# Side-chain changes in a nanobody against a bacterial DUF4440 protein

The starting design was a nanobody (VHH) modelled against the strands of a bacterial DUF4440 domain-containing protein. The structures and binding outcomes here were all predicted, and none was measured.

Target: MKLTIFLAAGLFFVNSLFAQDNQKEIKDVLEAQRQAWNRGDIVHYMDGYWQSDSLVFIGRSGPHYGWSNTLENYKKSYPDKAAMGLLTFDVKEIRLLDTANAFVIGAWHLKRSKDEPHGYFTLLFRKTKQGWKIIADHSSSS

Starting nanobody: QVQLQESGGGLVQAGGSLRLSCAASGSTSGIVYMGWYRQAPGKQREFVAISFAPITLYAGSVKGRFTISRDNAKNTVYLQMNSLEPEDTAVYYCNVFADEDDYWGQGTQVTVSA

Folding the sequences together gives this model.
């Protein structure tokens, strides 16, 4: 009885720590993106994304593919710090699908001198050898 | 508001196959995420497969045996389940994310006998 309870409690505690570590790692990716954006560094903002031709970004004009194309589209849409503004995220949910995949729901907001664009995102994260990376991004504007 | 209608569950012997369907209706514009989860008796609900078009993801326990597909014209997601094992016995739930909200079906029972 006592030994069985100890083993069961130990297994639950270890599983909880894995879930907390993965959620923290995903949050850290998003925070690093926010910091890079807010210093005007789109190249390091792109470090959160899977560096692959198979990366999917779905925006207002439909799906676009590839890390390099996504970087070029960001540079075109946000040519200077005034266009980039100050980014904040509101992470609504991190849903761990398994040990290597997660679905994330959140809101984004830009503070700029003339407006405050905002919207929602849904992200698929995959744990790679280089850490958690966004493999698919669907973002909207309100 | 999205309504989900699941079908295709049932009783099957080990090694057999089933095909689940989930049709989404209502405010279906902008659906990007459609997927399947399952819950076995006494267990927590677990991920099975999702389609975040054009990307598909599978739980490791079903990879190579299950195939998710979508018919976007019908707003329908399918789960082809081959080489079924008793461990696949569960209630299977369709899941759709649309308009910042999560939608779940009522579930369909799959029972795999030894």
């Amino acid at each position: 009885m006592k030994l069985t309870i100890f083993l069961a409690a130990g297994l639950f505690f270890v599983n909880s720590l894995f879930a907390q570590d993965n959620q923290k790692e995903i949050k850290d990716v998003l925070e690093a993106q926010r910091q890079a954006w807010n210093r005007g560094d789109i190249v390091h903002y792109m470090d959160g994304y899977w560096q692959s031709d198979s990366l999917v970004f779905i925006g207002r004009s439909g799906p676009h593919y590839g890390w390099s194309n996504t970087l070029e589209n960001y540079k075109k849409s946000y040519p200077d710090k005034a266009a980039m503004g100050l980014l904040t995220f509101d992470v609504k949910e991190i849903r761990l699908l398994d040990t290597a995949n997660a679905f994330v729901i959140g809101a984004w907001h830009l503070k700029r001198s003339k407006d405050e664009p905002h919207g929602y995102f849904t992200l698929l994260f995959r744990k790679t050898k280089q850490g958690w990376k966004i493999i698919a991004d669907h973002s909207s504007s309100s | 508001q999205v309504q989900l209608q699941e079908s295709g569950g049932g009783l099957v012997q080990a090694g057999g196959s089933l095909r689940l369907s989930c049709a989404a209706s209502g405010s279906t514009s902008g659906i990007v995420y459609m997927g399947w989860y399952r819950q076995a008796p006494g267990k927590q609900r677990e991920f099975v497969a999702i389609s975040f078009a054009p990307i598909t993801l599978y739980a490791g326990s079903v990879k190579g045996r299950f195939t998710i597909s979508r018919d976007n014209a019908k707003n329908t997601v399918y789960l082809q389940m081959n080489s079924l094992e008793p461990e696949d016995t569960a209630v299977y739930y369709c899941n759709v994310f649309a308009d910042e909200d999560d939608y779940w079906g009522q579930g369909t029972q799959v029972t795999v006998s030894a």

Numbering is sequential along each chain. The binder's CDR2 lay across a largely hydrophobic surface that included target Val56, Phe103 and Leu124. CDR1 met target Phe103 and His138, while CDR3 reached target Ile105, Tyr120 and Arg95. Framework residues Tyr37 and Phe47 rested on target Leu97. Each design was compared with the parent sequence, meaning the best one up to that point.

## 1. A53D + F97S

Binder Ala53 grazed target Val56 and Ile58, while binder Phe97 lay against target Phe103, Ile105 and Thr122. With both changes made, predicted affinity slipped. No reliable pose emerged. Either a charge beside hydrophobic residues or the missing ring could have been responsible.

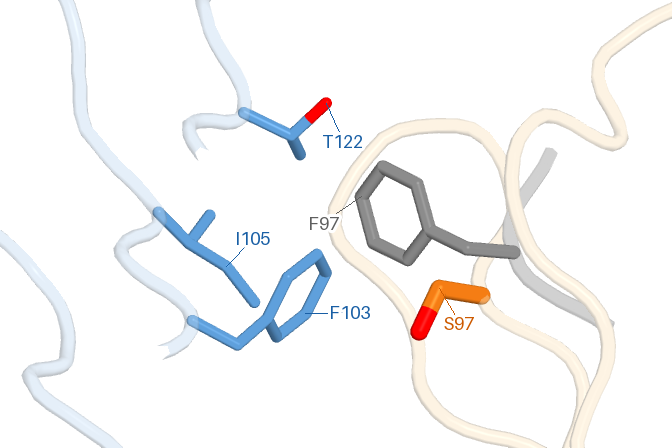
F97S beside target Phe103, Ile105 and Thr122, with the old side chain gray, the new one orange and target residues blue. Here and below, any dashes link polar atoms that lie close in one sampled model; the text follows the consensus of the predictions, so the two can differ.

## 2. D99E

Binder Asp99, in CDR3, had no consistent target contact. The variant's affinity was estimated to be higher, and it became the parent sequence. The longer glutamate had no consistent partner either, so the contacts did not explain the gain.

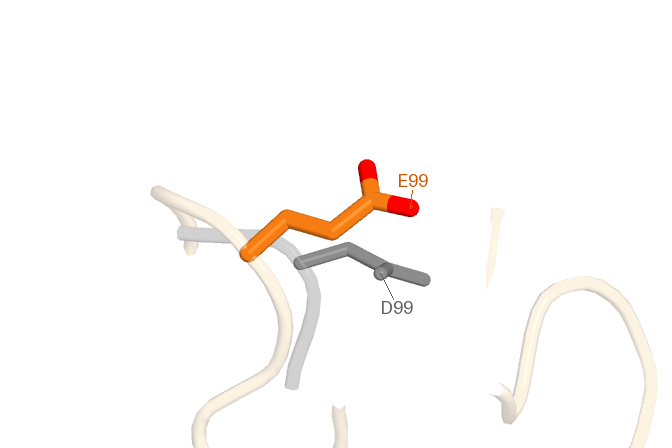
D99E, with no target residue close enough to draw.

## 3. D102S

Binder Asp102 formed a salt bridge with target Arg95 but also sat near the like-charged target Glu93. Predicted affinity went down. Serine only brushed the arginine, so losing the bridge apparently cost more than removing the repulsion saved.

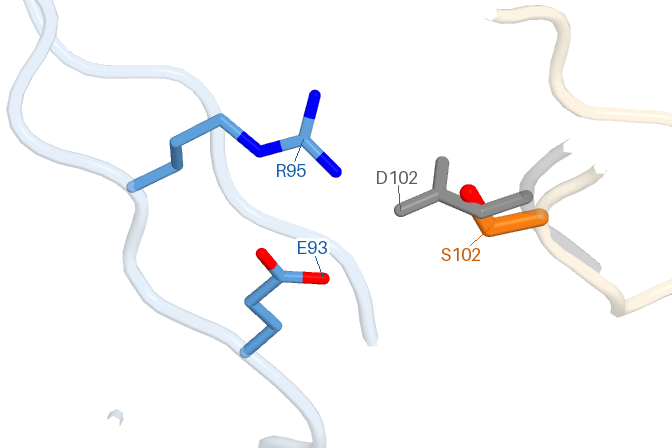
D102S with target Glu93 and Arg95.

## 4. Y33L

Binder Tyr33, in CDR1, hydrogen-bonded to target Arg95 and leaned on target Phe103. The leucine variant came out weaker in the prediction. It kept the Phe103 contact, but the pose shifted and binder Ile55 left target Leu124. The lost hydrogen bond may have helped position this parent.

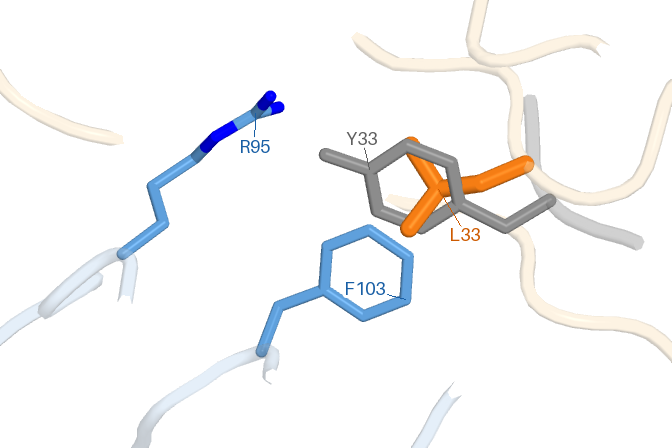
Y33L with target Arg95 and Phe103.

## 5. Y33A

Alanine replaced the same tyrosine, the partner of target Arg95 and Phe103. The computed outcome was a loss against the parent sequence. Alanine still touched Phe103 but could not supply the hydrogen bond. Nearby packing rearranged, with binder Val32 replacing binder Phe97 at target Thr122, seemingly without making up the difference.

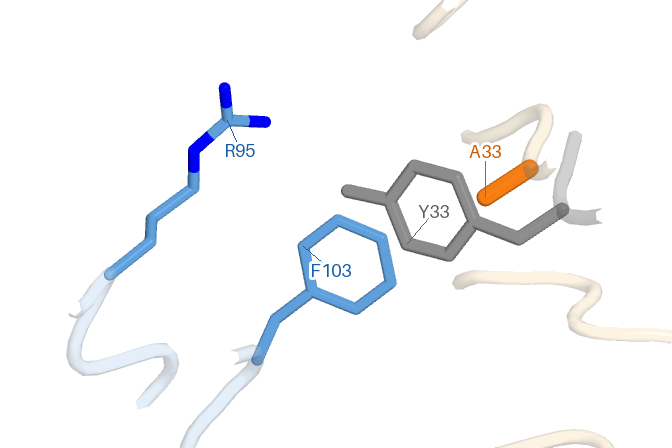
Y33A with target Arg95 and Phe103.

## 6. F52I

Binder Phe52, in CDR2, nestled among target Ile58, Phe103, Thr122, Leu124, Ala136 and His138. Isoleucine was a setback for predicted binding. It retained only Phe103, while binder Val32 lost target His138 and binder Asn95 lost its hydrogen bond to target Arg95. A smaller, branched side chain probably could not span the ring's site.

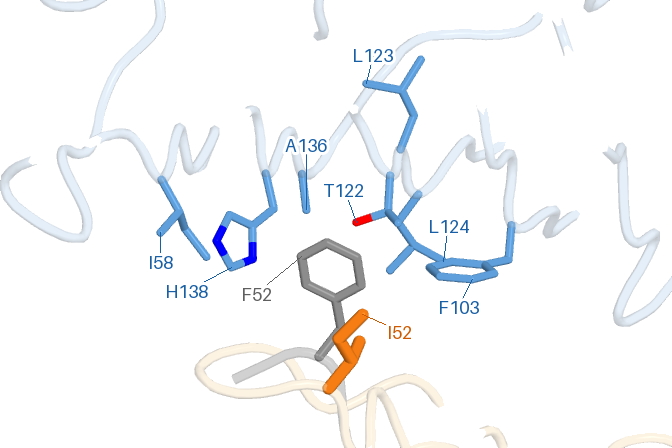
F52I amid target Ile58, Phe103, Thr122, Leu124, Ala136 and His138.

## 7. V32R

Binder Val32, in CDR1, rested against target His138. With arginine there, modelled affinity fell sharply. The complex could not be placed with confidence, perhaps because a long, charged side chain did not fit this spot.

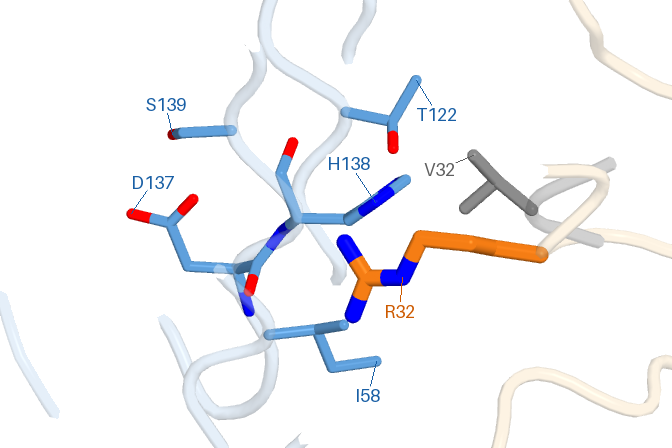
V32R laid onto the parent's pose, near target Ile58, Thr122 and His138.

## 8. V32N

Asparagine was tried in place of the same valine next to target His138. Affinity was estimated to be far below the parent's. Again there was no dependable pose. Asparagine is small and neutral, which suggested that valine's branched shape or nonpolar surface mattered too.

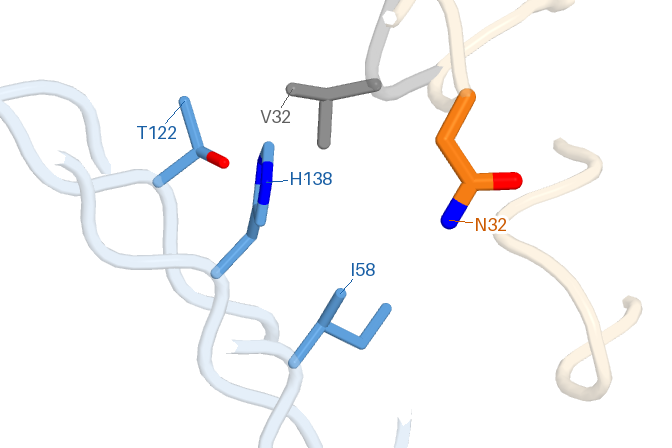
V32N laid onto the parent's pose, near target Ile58, Thr122 and His138.

## 9. L57P

Binder Leu57, in CDR2, contacted target Asn101 and Leu124. Predicted affinity dropped. Proline kept only Leu124, and the hydrogen bond from binder Asn95 to target Arg95 disappeared. Its shorter reach and constrained backbone may both have contributed.

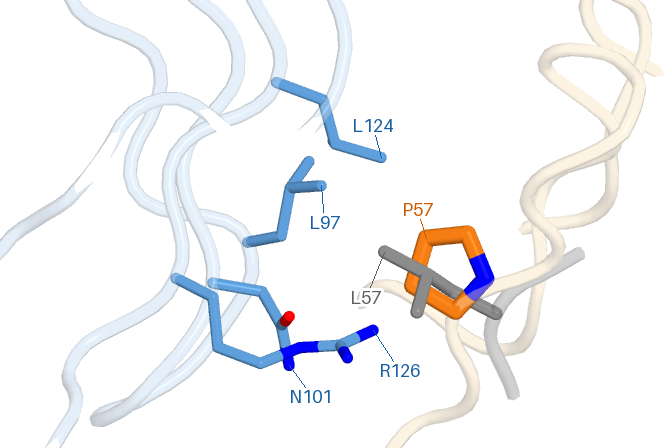
L57P with target Leu97, Asn101, Leu124 and Arg126.

## 10. Y33L + F97N

Binder Tyr33 engaged target Arg95 and Phe103, and binder Phe97 covered target Phe103, Ile105 and Thr122. Together the changes improved the prediction, and both were carried forward.

Binder Leu33 touched target Phe103 and Thr122, while binder Asn97 kept target Ile105. Binder Glu99 reached target Tyr120 and binder Glu100 formed a salt bridge with target Lys92, although binder Phe52 lost target Phe103. Trimming both rings may have let CDR3 settle differently. Y33L alone had been unfavorable, so its effect depended on position 97, but F97N was never tested alone.

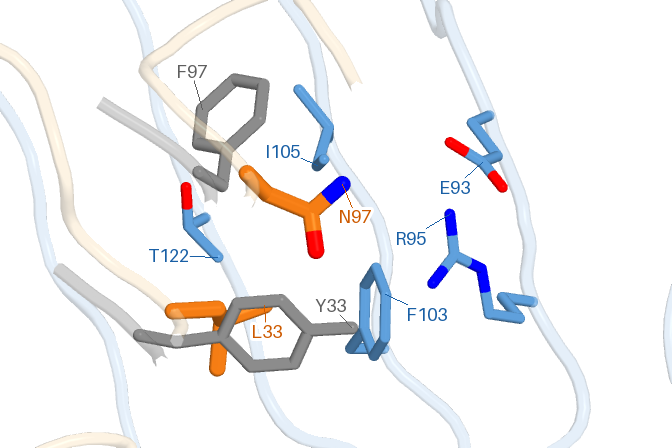
Y33L + F97N with target Arg95, Phe103, Ile105 and Thr122.

## 11. F52H

Binder Phe52 now lay against target Thr122, Leu124, Ala136 and His138. Histidine brought a large computed loss. It held only Leu124 and Ala136, binder Val32 and Leu33 came away from target Thr122, and binder Asn97 left target Ile105. Taken with F52I, this suggested that the site needed a ring both large and hydrophobic.

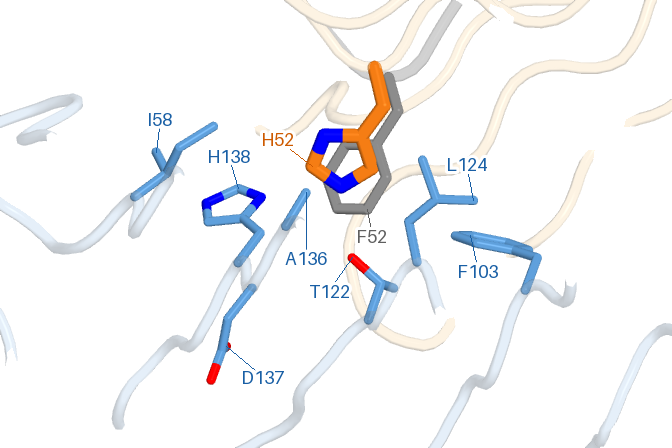
F52H amid target Phe103, Thr122, Leu124, Ala136 and His138.

## 12. E99A

Binder Glu99 lay along target Tyr120 in this parent. Alanine was a major setback for predicted binding. It merely skimmed target Ile105. Binder Asn97 gained a hydrogen bond to target Thr122, but binder Leu33 lost that residue and the bridge from binder Glu100 to target Lys92 broke. Glutamate's length may have helped position the loop, which would also fit its advantage over aspartate.

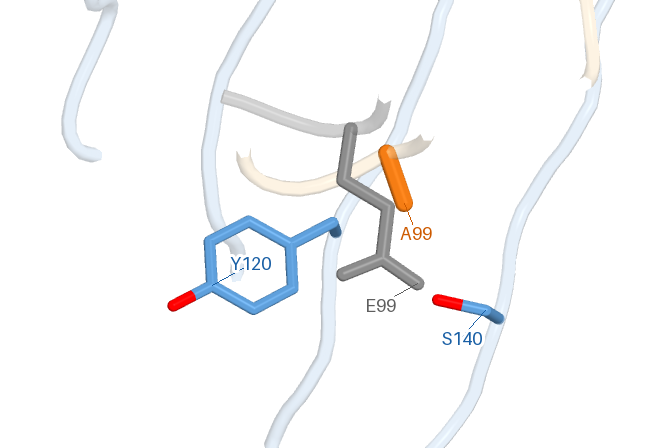
E99A with target Tyr120 and Ser140.

## 13. A53G

Binder Ala53 made only glancing contact with target Ile58. With glycine there, predicted affinity climbed, and the change was kept. Glycine itself added no contact, but binder Ile50 and Phe52 gained target Phe103, and binder Pro54 gained target Ile58. Binder Val32 and Leu33 gave up target Thr122. Extra backbone freedom plausibly let CDR2 seat better.

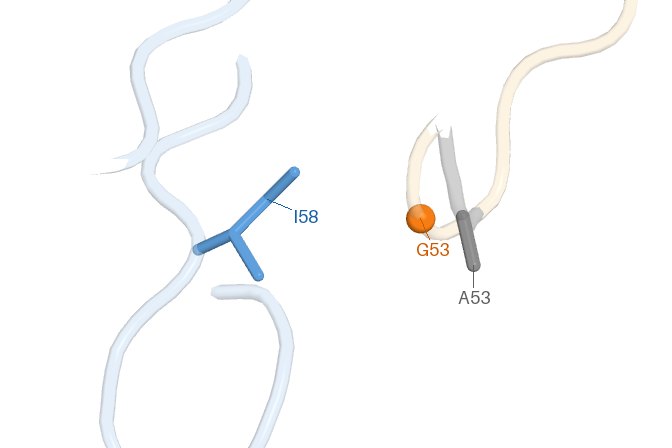
A53G beside target Ile58.

## 14. L33F

Binder Leu33 sat against target Phe103. The phenylalanine variant's affinity was estimated to be much lower. The ring added contacts with target Ile105 and Thr122, yet binder Tyr37 lost its hydrogen bond to target Arg95. The added bulk may have disturbed the arginine without offering the hydrogen bond that the original tyrosine had supplied.

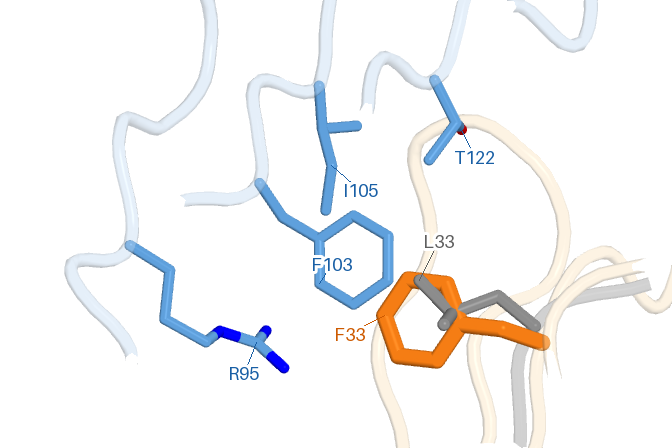
L33F with target Arg95, Phe103, Ile105 and Thr122.

## 15. D102S

Binder Asp102 still paired with target Arg95, close to target Glu93. On this parent, predicted affinity for the serine variant went up, and it became the new parent sequence.

Serine now hydrogen-bonded to target Arg95, as did binder Asn97, which had been phenylalanine in design 3. These bonds probably compensated for the salt bridge while the repulsion from target Glu93 was removed. The gain came despite binder Glu100 approaching the like-charged target Asp90.

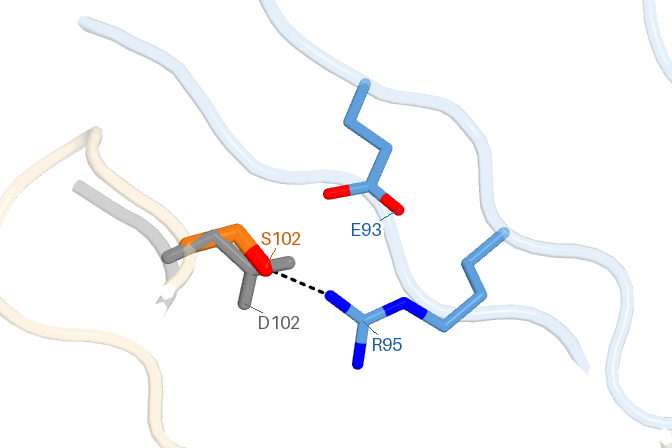
D102S with target Glu93 and Arg95.

## 16. V32T

Binder Val32 remained against target His138. Threonine made little difference to the prediction, so the parent sequence stayed. It preserved that contact and added a hydrogen bond to target Thr122. Unlike arginine and asparagine, tried on an earlier parent, threonine shares valine's shape, which may explain why its polarity was tolerated.

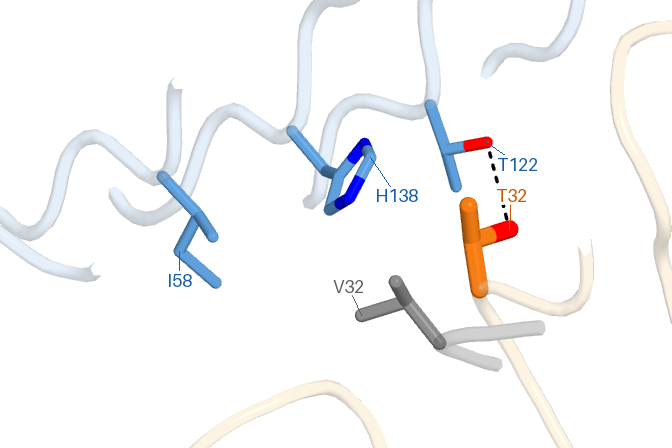
V32T with target Ile58, Thr122 and His138.

## What this target wants from a binder

The best overall was design 15, carrying Y33L + A53G + F97N + D99E + D102S. Its interface was confidently modelled, and its predicted binding was far better than the starting design's.

Final nanobody: QVQLQESGGGLVQAGGSLRLSCAASGSTSGIVLMGWYRQAPGKQREFVAISFGPITLYAGSVKGRFTISRDNAKNTVYLQMNSLEPEDTAVYYCNVNAEEDSYWGQGTQVTVSA

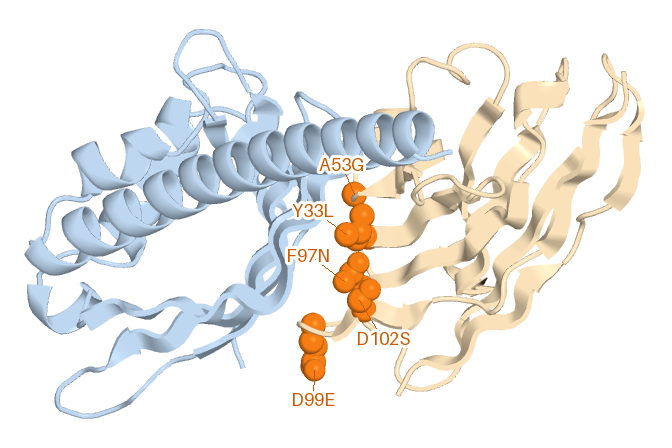
The final complex, with the target pale blue, the binder pale orange and the changed side chains as orange spheres.

The predictions favored a hydrophobic core built around binder Phe52, spanning the target surface from Ile58 and Phe103 to Leu124 and His138. Glycine suited binder position 53, and leucine at 57 reached target Asn101 and Leu124. Binder position 32 preferred a small, beta-branched side chain against target His138. Leucine at binder position 33 suited target Phe103 when accompanied by asparagine at 97.

On the polar side, the models favored neutral hydrogen-bonding partners around target Arg95, supplied by binder Tyr37, Asn95, Asn97 and Ser102. Glutamate was preferred at binder position 99, beside target Tyr120.

The changes to avoid, by these predictions, were isoleucine or histidine at binder position 52, arginine or asparagine at 32, proline at 57, alanine at 33 or 99, and phenylalanine at 33 alongside Asn97. Both Y33L and D102S were unfavorable on one parent or alone yet belonged to the best design, so each needed judging together with its neighbors.